# Reading the interface between a nanobody and a DUF523 domain-containing protein

The target, a DUF523 domain-containing protein: MKKILVSSCLLGAPVRYDGKGQELAHPQITTWQLQGRIMPLCPEVAGGLPIPRAPAEIRHGKVITNDDEDVTAAFRLGAKKALQLCMSHNIRFALLKESSPSCGRNTIYDGSHQGIKVAGMGLTAALLEQNGIKVFSEIQMPALLKALAAC

The starting binder, a 123-residue nanobody (VHH): QVQLQESGGGLVQAGSSLRLACAATGSFFSGYIFGWYRQAPGKQRGMVAIIDSDGDTVYADSVKGRFTISRDNAKNTVYLQMNSLKPEDTATYYCHANYYVYVSRKLVAYQYWGQGTQVTVSS

Folding the sequences together gives this model.
Amino acid sequence: MKKILVSSCLLGAPVRYDGKGQELAHPQITTWQLQGRIMPLCPEVAGGLPIPRAPAEIRHGKVITNDDEDVTAAFRLGAKKALQLCMSHNIRFALLKESSPSCGRNTIYDGSHQGIKVAGMGLTAALLEQNGIKVFSEIQMPALLKALAAC
Amino acid sequence: QVQLQESGGGLVQAGSSLRLACAATGSFFSGYIFGWYRQAPGKQRGMVAIIDSDGDTVYADSVKGRFTISRDNAKNTVYLQMNSLKPEDTATYYCHANYYVYVSRKLVAYQYWGQGTQVTVSS
């Protein structure tokens, strides 16, 4: 069975910047877990960042914390690890957390640290899409299921 | 379980060099991602440098070209070579170790912090 890359926080892992998870309550997640299809990853943790960590947003192509530190290089390392994992396991689909500066597929925050969302992709989502891996967020579960069925 | 002990901090003049060391005790060294972080009073703990298990490195822009992170797996030690020190480098420097393993469907992440070593750079 083909594996799916899934953001670890959507599986309930306490890996977000604030030390929390954000488990997605969807029956398909349980099915994929029982089938052994889930390949979990948190790109920010894979890039070496601690839990907890300062919140970060994308600003002019860089990832900047709320106290103006540039953490782009760590985010890029995490994105590279995600792509390597996908290539080594022939993973063609990813389910990533919406609005994250690493994983956002359709929206990201605007870099002001004021809770304002704009259209855009996080660094991991963008790198995976550029390399032929189809990325969906938790708000796109029907589209993901349709794409998996067409294979 | 890993314990981290930093050493090599001190008071130095601007333009000087220091070498910090982080000795790791406990079972498994080579699989860990290590980092140096620093915290000045009133500020959040900020990333300085990271070195992963493959030896890939990343640096904060403020230290790039002046600081070098390295690891010696035989000695279970991570180093931070700090050249051309500036007063703004004054902070407590912390070693961080991160190891994660995927067990079936779950990420298990282990994190460890050292106690910190003070670096003070006078002008």

## The site

The site centres on the target's helical V45 and A46 and the following loop, G48 to I51. The binder meets this stretch with all three complementarity-determining regions (CDRs) and part of its framework. On one side, CDR2 faces a target helix bearing A73, L77, K80 and K81. On another, CDR3 reaches the strand around target P40.

Every structure and binding outcome here comes from computation, with no experimental measurement behind it. Residues are numbered sequentially along each chain, not by an antibody scheme. Each design mutates the reference, meaning the best design so far, initially the starting binder.

## Design 1: Y100->R

Binder Y100, in CDR3, rests against target V45 and A46. With arginine here, the variant is predicted to perform far worse than the reference. No reliable pose emerges, so its contacts are unknown. A flexible, charged side chain is probably a poor substitute for a ring covering nonpolar surface.

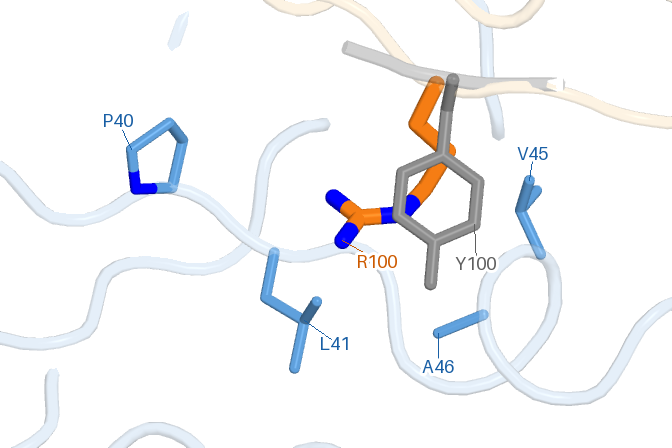
Y100->R, with the old side chain gray, the new one orange, and target P40, L41, V45 and A46 blue. Dashes in these pictures mark polar contacts in a single prediction; the text follows the consensus of the predictions, so the two can differ.

## Design 2: Y102->F

Binder Y102, also in CDR3, lies against target P40 and hydrogen bonds to its backbone. The predicted consequence of removing its hydroxyl is roughly preserved binding. Phenylalanine keeps the packing without the hydrogen bond, suggesting that this bond adds little. The reference keeps tyrosine.

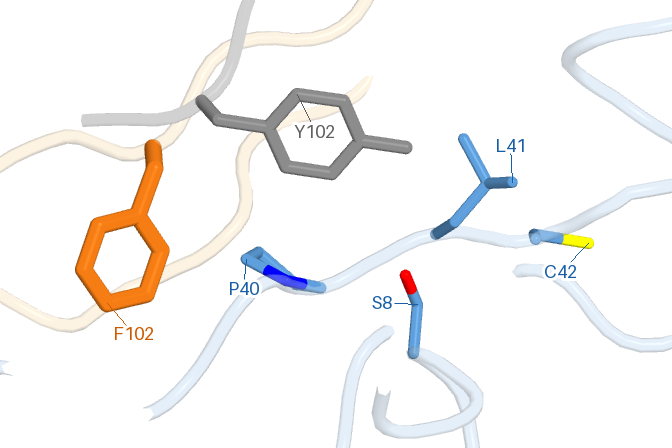
Y102->F beside target S8, P40, L41 and C42.

## Design 3: Q111->E

In the binder's CDR3, Q111 touches target I51 and hydrogen bonds to its backbone. With glutamate, modelled binding deteriorates sharply versus the reference, and the binder cannot be placed with confidence. Glutamate has nearly the same shape, so the likely trouble is its charge or the loss of the amide's hydrogen bond donor.

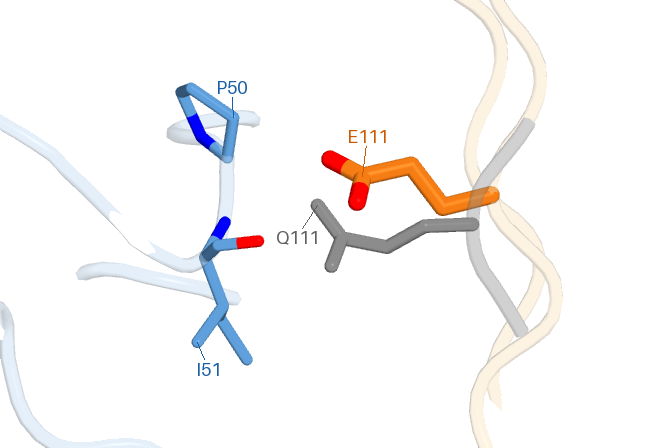
Q111->E beside target P50 and I51.

## Design 4: D54->N

Binder D54, in CDR2, forms a salt bridge with target K81. The asparagine variant is expected to bind far less tightly than the reference. Its pose is uncertain, but because the mutation removes charge while keeping size, the attraction to the lysine appears important.

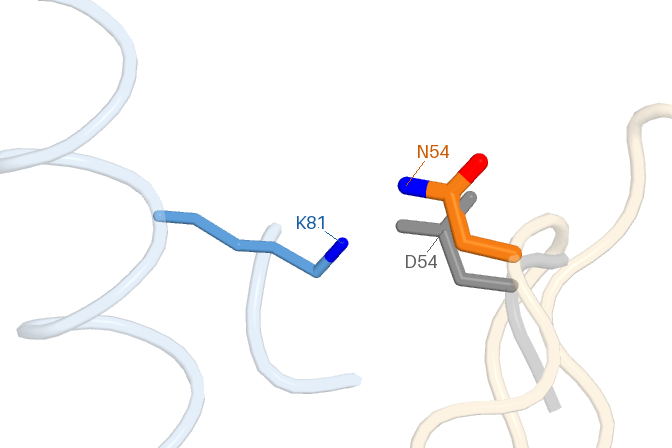
D54->N beside target K81.

## Design 5: V58->L

Binder V58, in CDR2, sits against A73 and L77 on the target helix. Set against the reference, the leucine variant is computed to bind much more weakly. There is no dependable complex to inspect. Leucine is still hydrophobic, so its extra length or different branching may be the difficulty.

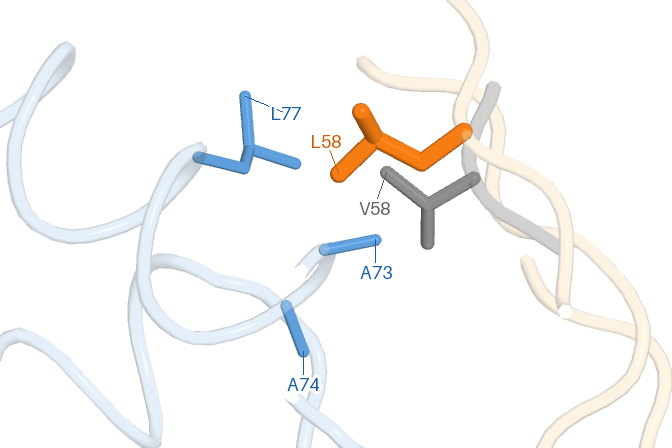
V58->L beside target A73, A74 and L77.

## Design 6: L107->H

Binder L107, in CDR3, contacts target S8. With histidine, the binder is predicted to hold the target about as well as the reference does. The ring keeps that contact and reaches target L11 and A13, while binder Q44 loses its hydrogen bond to target N66. Gains and losses may cancel, and leucine stays.

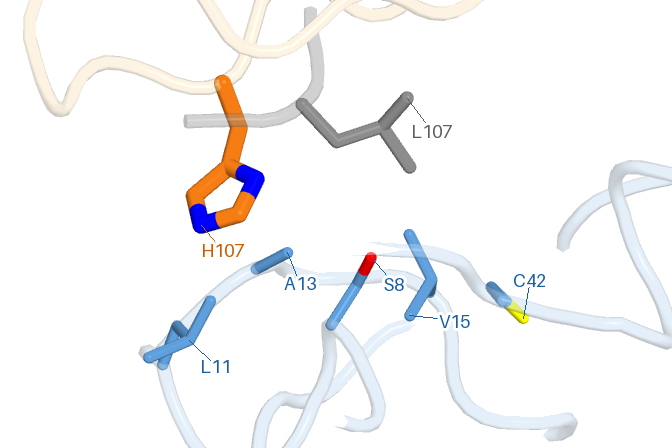
L107->H among target S8, L11, A13, V15 and C42.

## Design 7: N98->Y

Binder N98, in CDR3, hydrogen bonds to the backbone of target V45. The tyrosine variant performs far worse than the reference in the prediction, with no convincing pose. A bulky ring plausibly cannot fit where a short amide approaches the target's main chain.

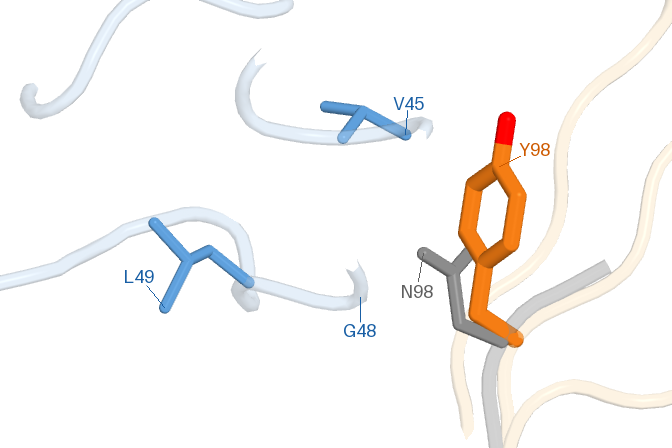
N98->Y, laid onto the earlier design's pose, with target V45, G48 and L49.

## Design 8: Y102->N

This mutation puts a small amide in place of binder Y102, which contacts target P40 and bonds to its backbone. The computed consequence is strengthened binding, and this design becomes the reference.

N102 still touches target P40 without the hydrogen bond, and binder Y100 gains contact with target L41. Since phenylalanine changes little, the benefit may come from removing the ring and letting CDR3 settle against the strand.

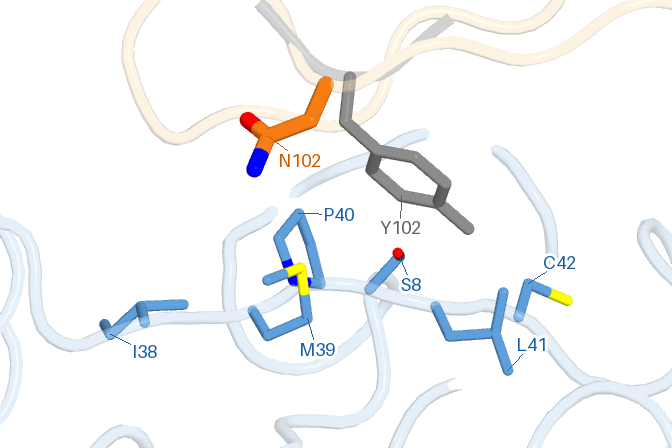
Y102->N beside target S8 and I38 through C42.

## Design 9: D54->Y

With N102 carried forward, tyrosine replaces binder D54, the salt bridge partner of target K81. Predicted binding falls steeply versus the reference, and no trustworthy pose results. Both a small and a large neutral replacement fare badly, pointing to lost charge as the shared cause.

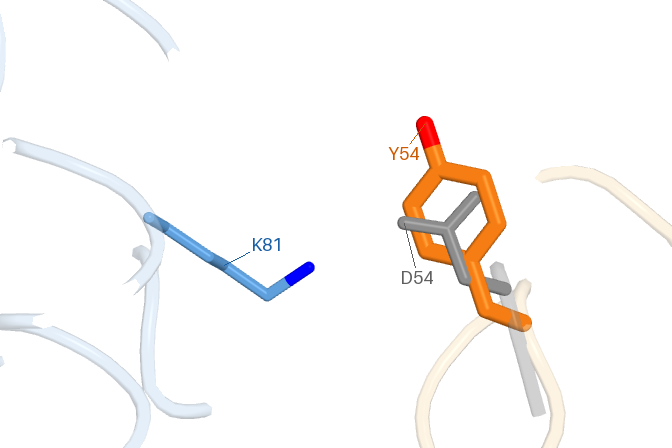
D54->Y beside target K81.

## Design 10: Y100->R

Binder Y100 now covers target L41 as well as V45 and A46. In this setting, the arginine variant is expected to bind far less tightly than the reference. Its placement is again unresolved, consistent with this nonpolar patch preferring an aromatic ring.

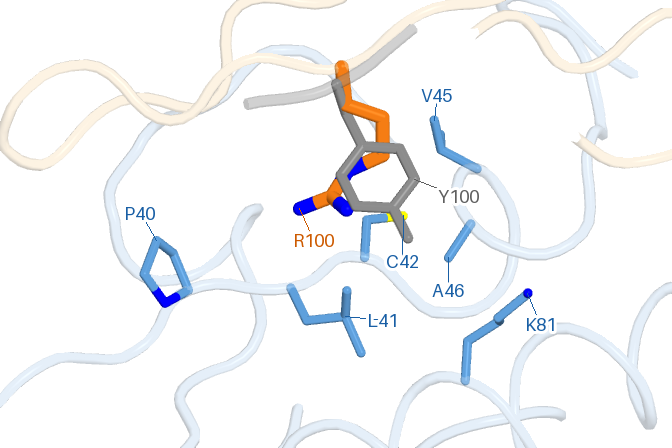
Y100->R near target L41, V45, A46 and K81.

## Design 11: Q111->W

Tryptophan replaces binder Q111, which lies against target I51 and bonds to its backbone. Compared with the reference, the variant is modelled as a much weaker binder. Its contacts cannot be assigned reliably. Taken with glutamate, this suggests that the position needs both modest size and a neutral amide's hydrogen bonding.

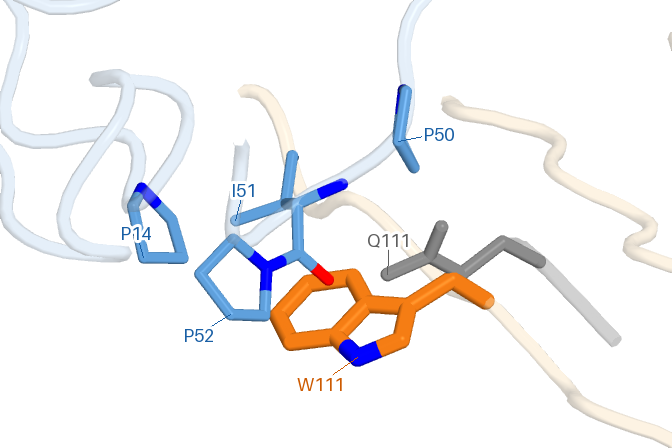
Q111->W near target P14, P50, I51 and P52.

## Design 12: I50->V

Binder I50, in CDR2, presses against target G48. Shortened to valine, it gives a binder predicted to hold the target more loosely than the reference. V50 only grazes target G47 and G48, and the reference's salt bridge between binder D61 and target K62 disappears. Glycine has no side chain to meet its partner halfway, so isoleucine's extra reach probably matters.

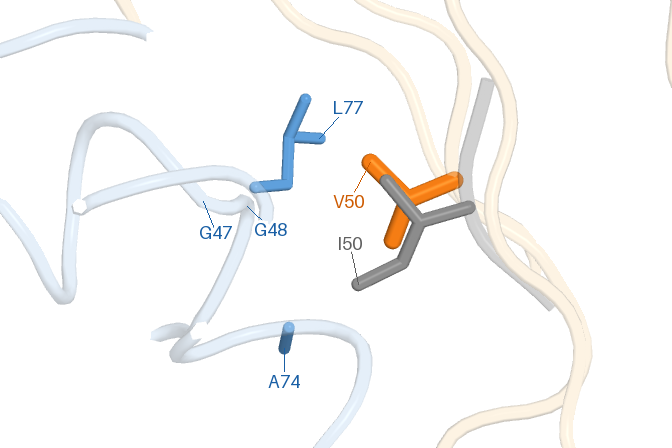
I50->V near target G47, G48, A74 and L77.

## Design 13: V58->T

Threonine keeps the shape of binder V58, which contacts target A73 and L77, but swaps a methyl for a hydroxyl. The variant is predicted to perform far worse than the reference and finds no well-defined pose. Together with leucine, this implies a spot sensitive to both shape and polarity.

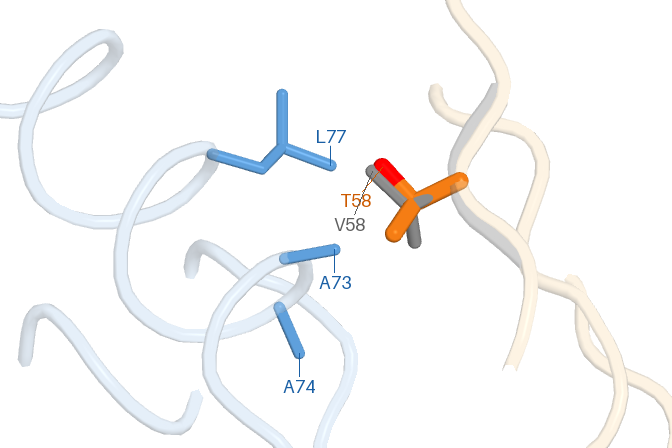
V58->T, laid onto the earlier design's pose, with target A73, A74 and L77.

## Design 14: R105->S

Binder R105, in CDR3, leans on the target's helical Q33. The modelled consequence of serine is greatly strengthened binding, making this the new reference.

S105 contacts I38 on the target strand and hydrogen bonds to its backbone. A small residue likely lets the loop approach the strand, and may also spare the cost of ordering a long, flexible arginine.

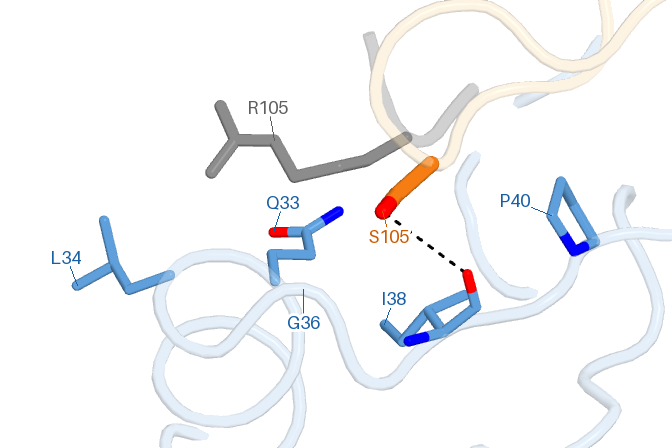
R105->S near target Q33, L34, G36, I38 and P40.

## Design 15: A109->V

Binder A109, in CDR3, scarcely reaches target V45. The valine variant is expected to bind more tightly than the reference, and V109 is carried forward with N102 and S105.

Valine packs against target V45, while binder L107 gains contacts with target L41 and C42. The two added methyl groups seem to fill a gap and help seat the neighbouring part of the loop.

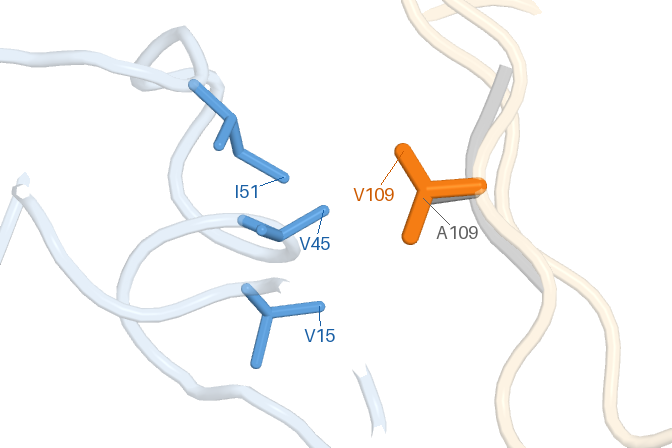
A109->V among target V15, V45 and I51.

## Design 16: L107->E

Binder L107 now nestles among target S8, P40, L41 and C42. Relative to the reference, the glutamate variant is computed to bind far more weakly.

E107 hydrogen bonds to target S8 and still touches P40, but leaves L41 and C42. Binder Y100 and N102 gain hydrogen bonds to the target backbone at C42 and P40, respectively. Meanwhile, packing is lost between binder I33 and target A46, and between binder S105 and target I38. The new bonds apparently cannot repay the lost packing and the cost of partly burying a charge, a cost that the mostly neutral histidine tolerated earlier would avoid.

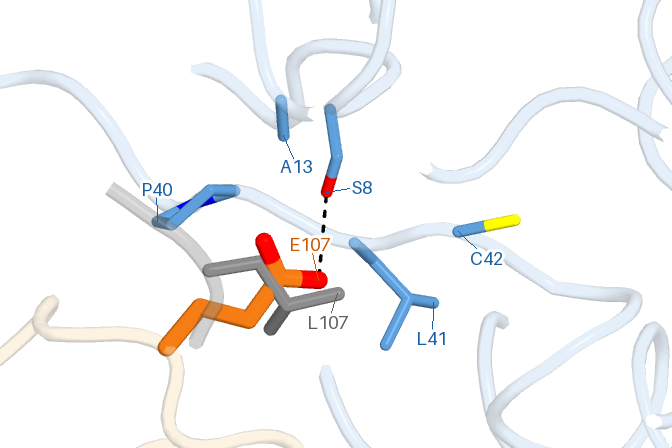
L107->E among target S8, A13, P40, L41 and C42.

## Design 17: Y100->R

Arginine again replaces binder Y100 over target L41, V45 and A46, now with S105 and V109 present. This binder is predicted to hold the target more loosely than the reference, though the drop is smaller than before.

R100 retains target V45 and A46 but loses L41, and binder L107 loses target C42. The reshaped CDR3 may now support the pose despite the mutation, but tyrosine still seems to cover the patch better and is kept.

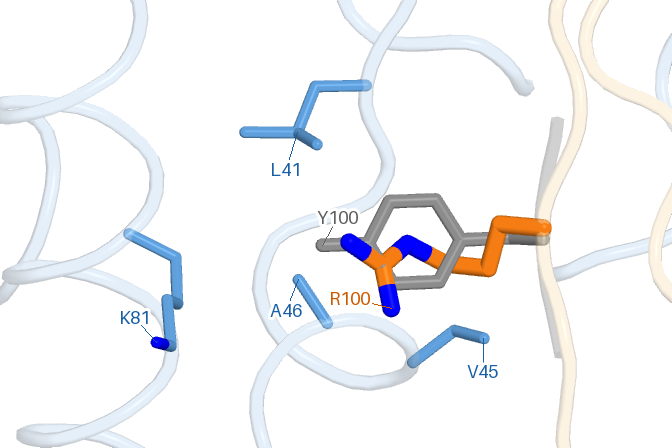
Y100->R beside target L41, V45, A46 and K81.

## The resulting binder

The best design overall is design 15, combining Y102->N, R105->S and A109->V. It is predicted to bind far better than the starting binder, with a confidently modelled interface.

Its sequence: QVQLQESGGGLVQAGSSLRLACAATGSFFSGYIFGWYRQAPGKQRGMVAIIDSDGDTVYADSVKGRFTISRDNAKNTVYLQMNSLKPEDTATYYCHANYYVNVSSKLVVYQYWGQGTQVTVSS

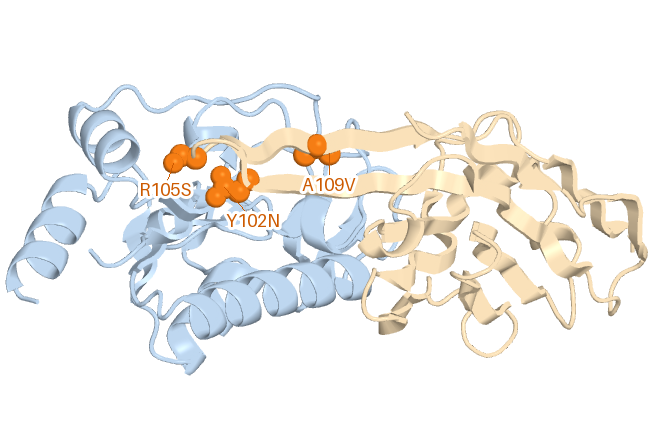
The whole final complex, with the target pale blue, the binder pale orange, and the side chains from Y102->N, R105->S and A109->V as orange spheres.

## What this target wants from a binder

The predictions favor a CDR3 that fits closely along the target from I38 to A46. Small polar residues suit binder positions 102 and 105, beside the strand. Hydrophobic coverage suits the adjoining surface, supplied by the binder's aromatic Y100 and aliphatic L107 and V109. The neutral amides of binder N98 and Q111 are favored for bonding to the target backbone.

In CDR2, the predictions favor a negative charge at binder position 54, alongside D52 and D56, facing target K80 and K81. They also favor isoleucine's reach at binder position 50 and compact, nonpolar valine at 58. Binder I33, Y37, H96 and W113 surround target G48 and P50, although no mutation tests their contribution.

The changes to avoid, by these predictions, are adding charge at binder positions 100, 107 or 111, neutralizing 54, placing large rings at 98 or 111, shortening 50, and making 58 longer or more polar. Close fit appears to count for more than extra hydrogen bonds gained at its expense.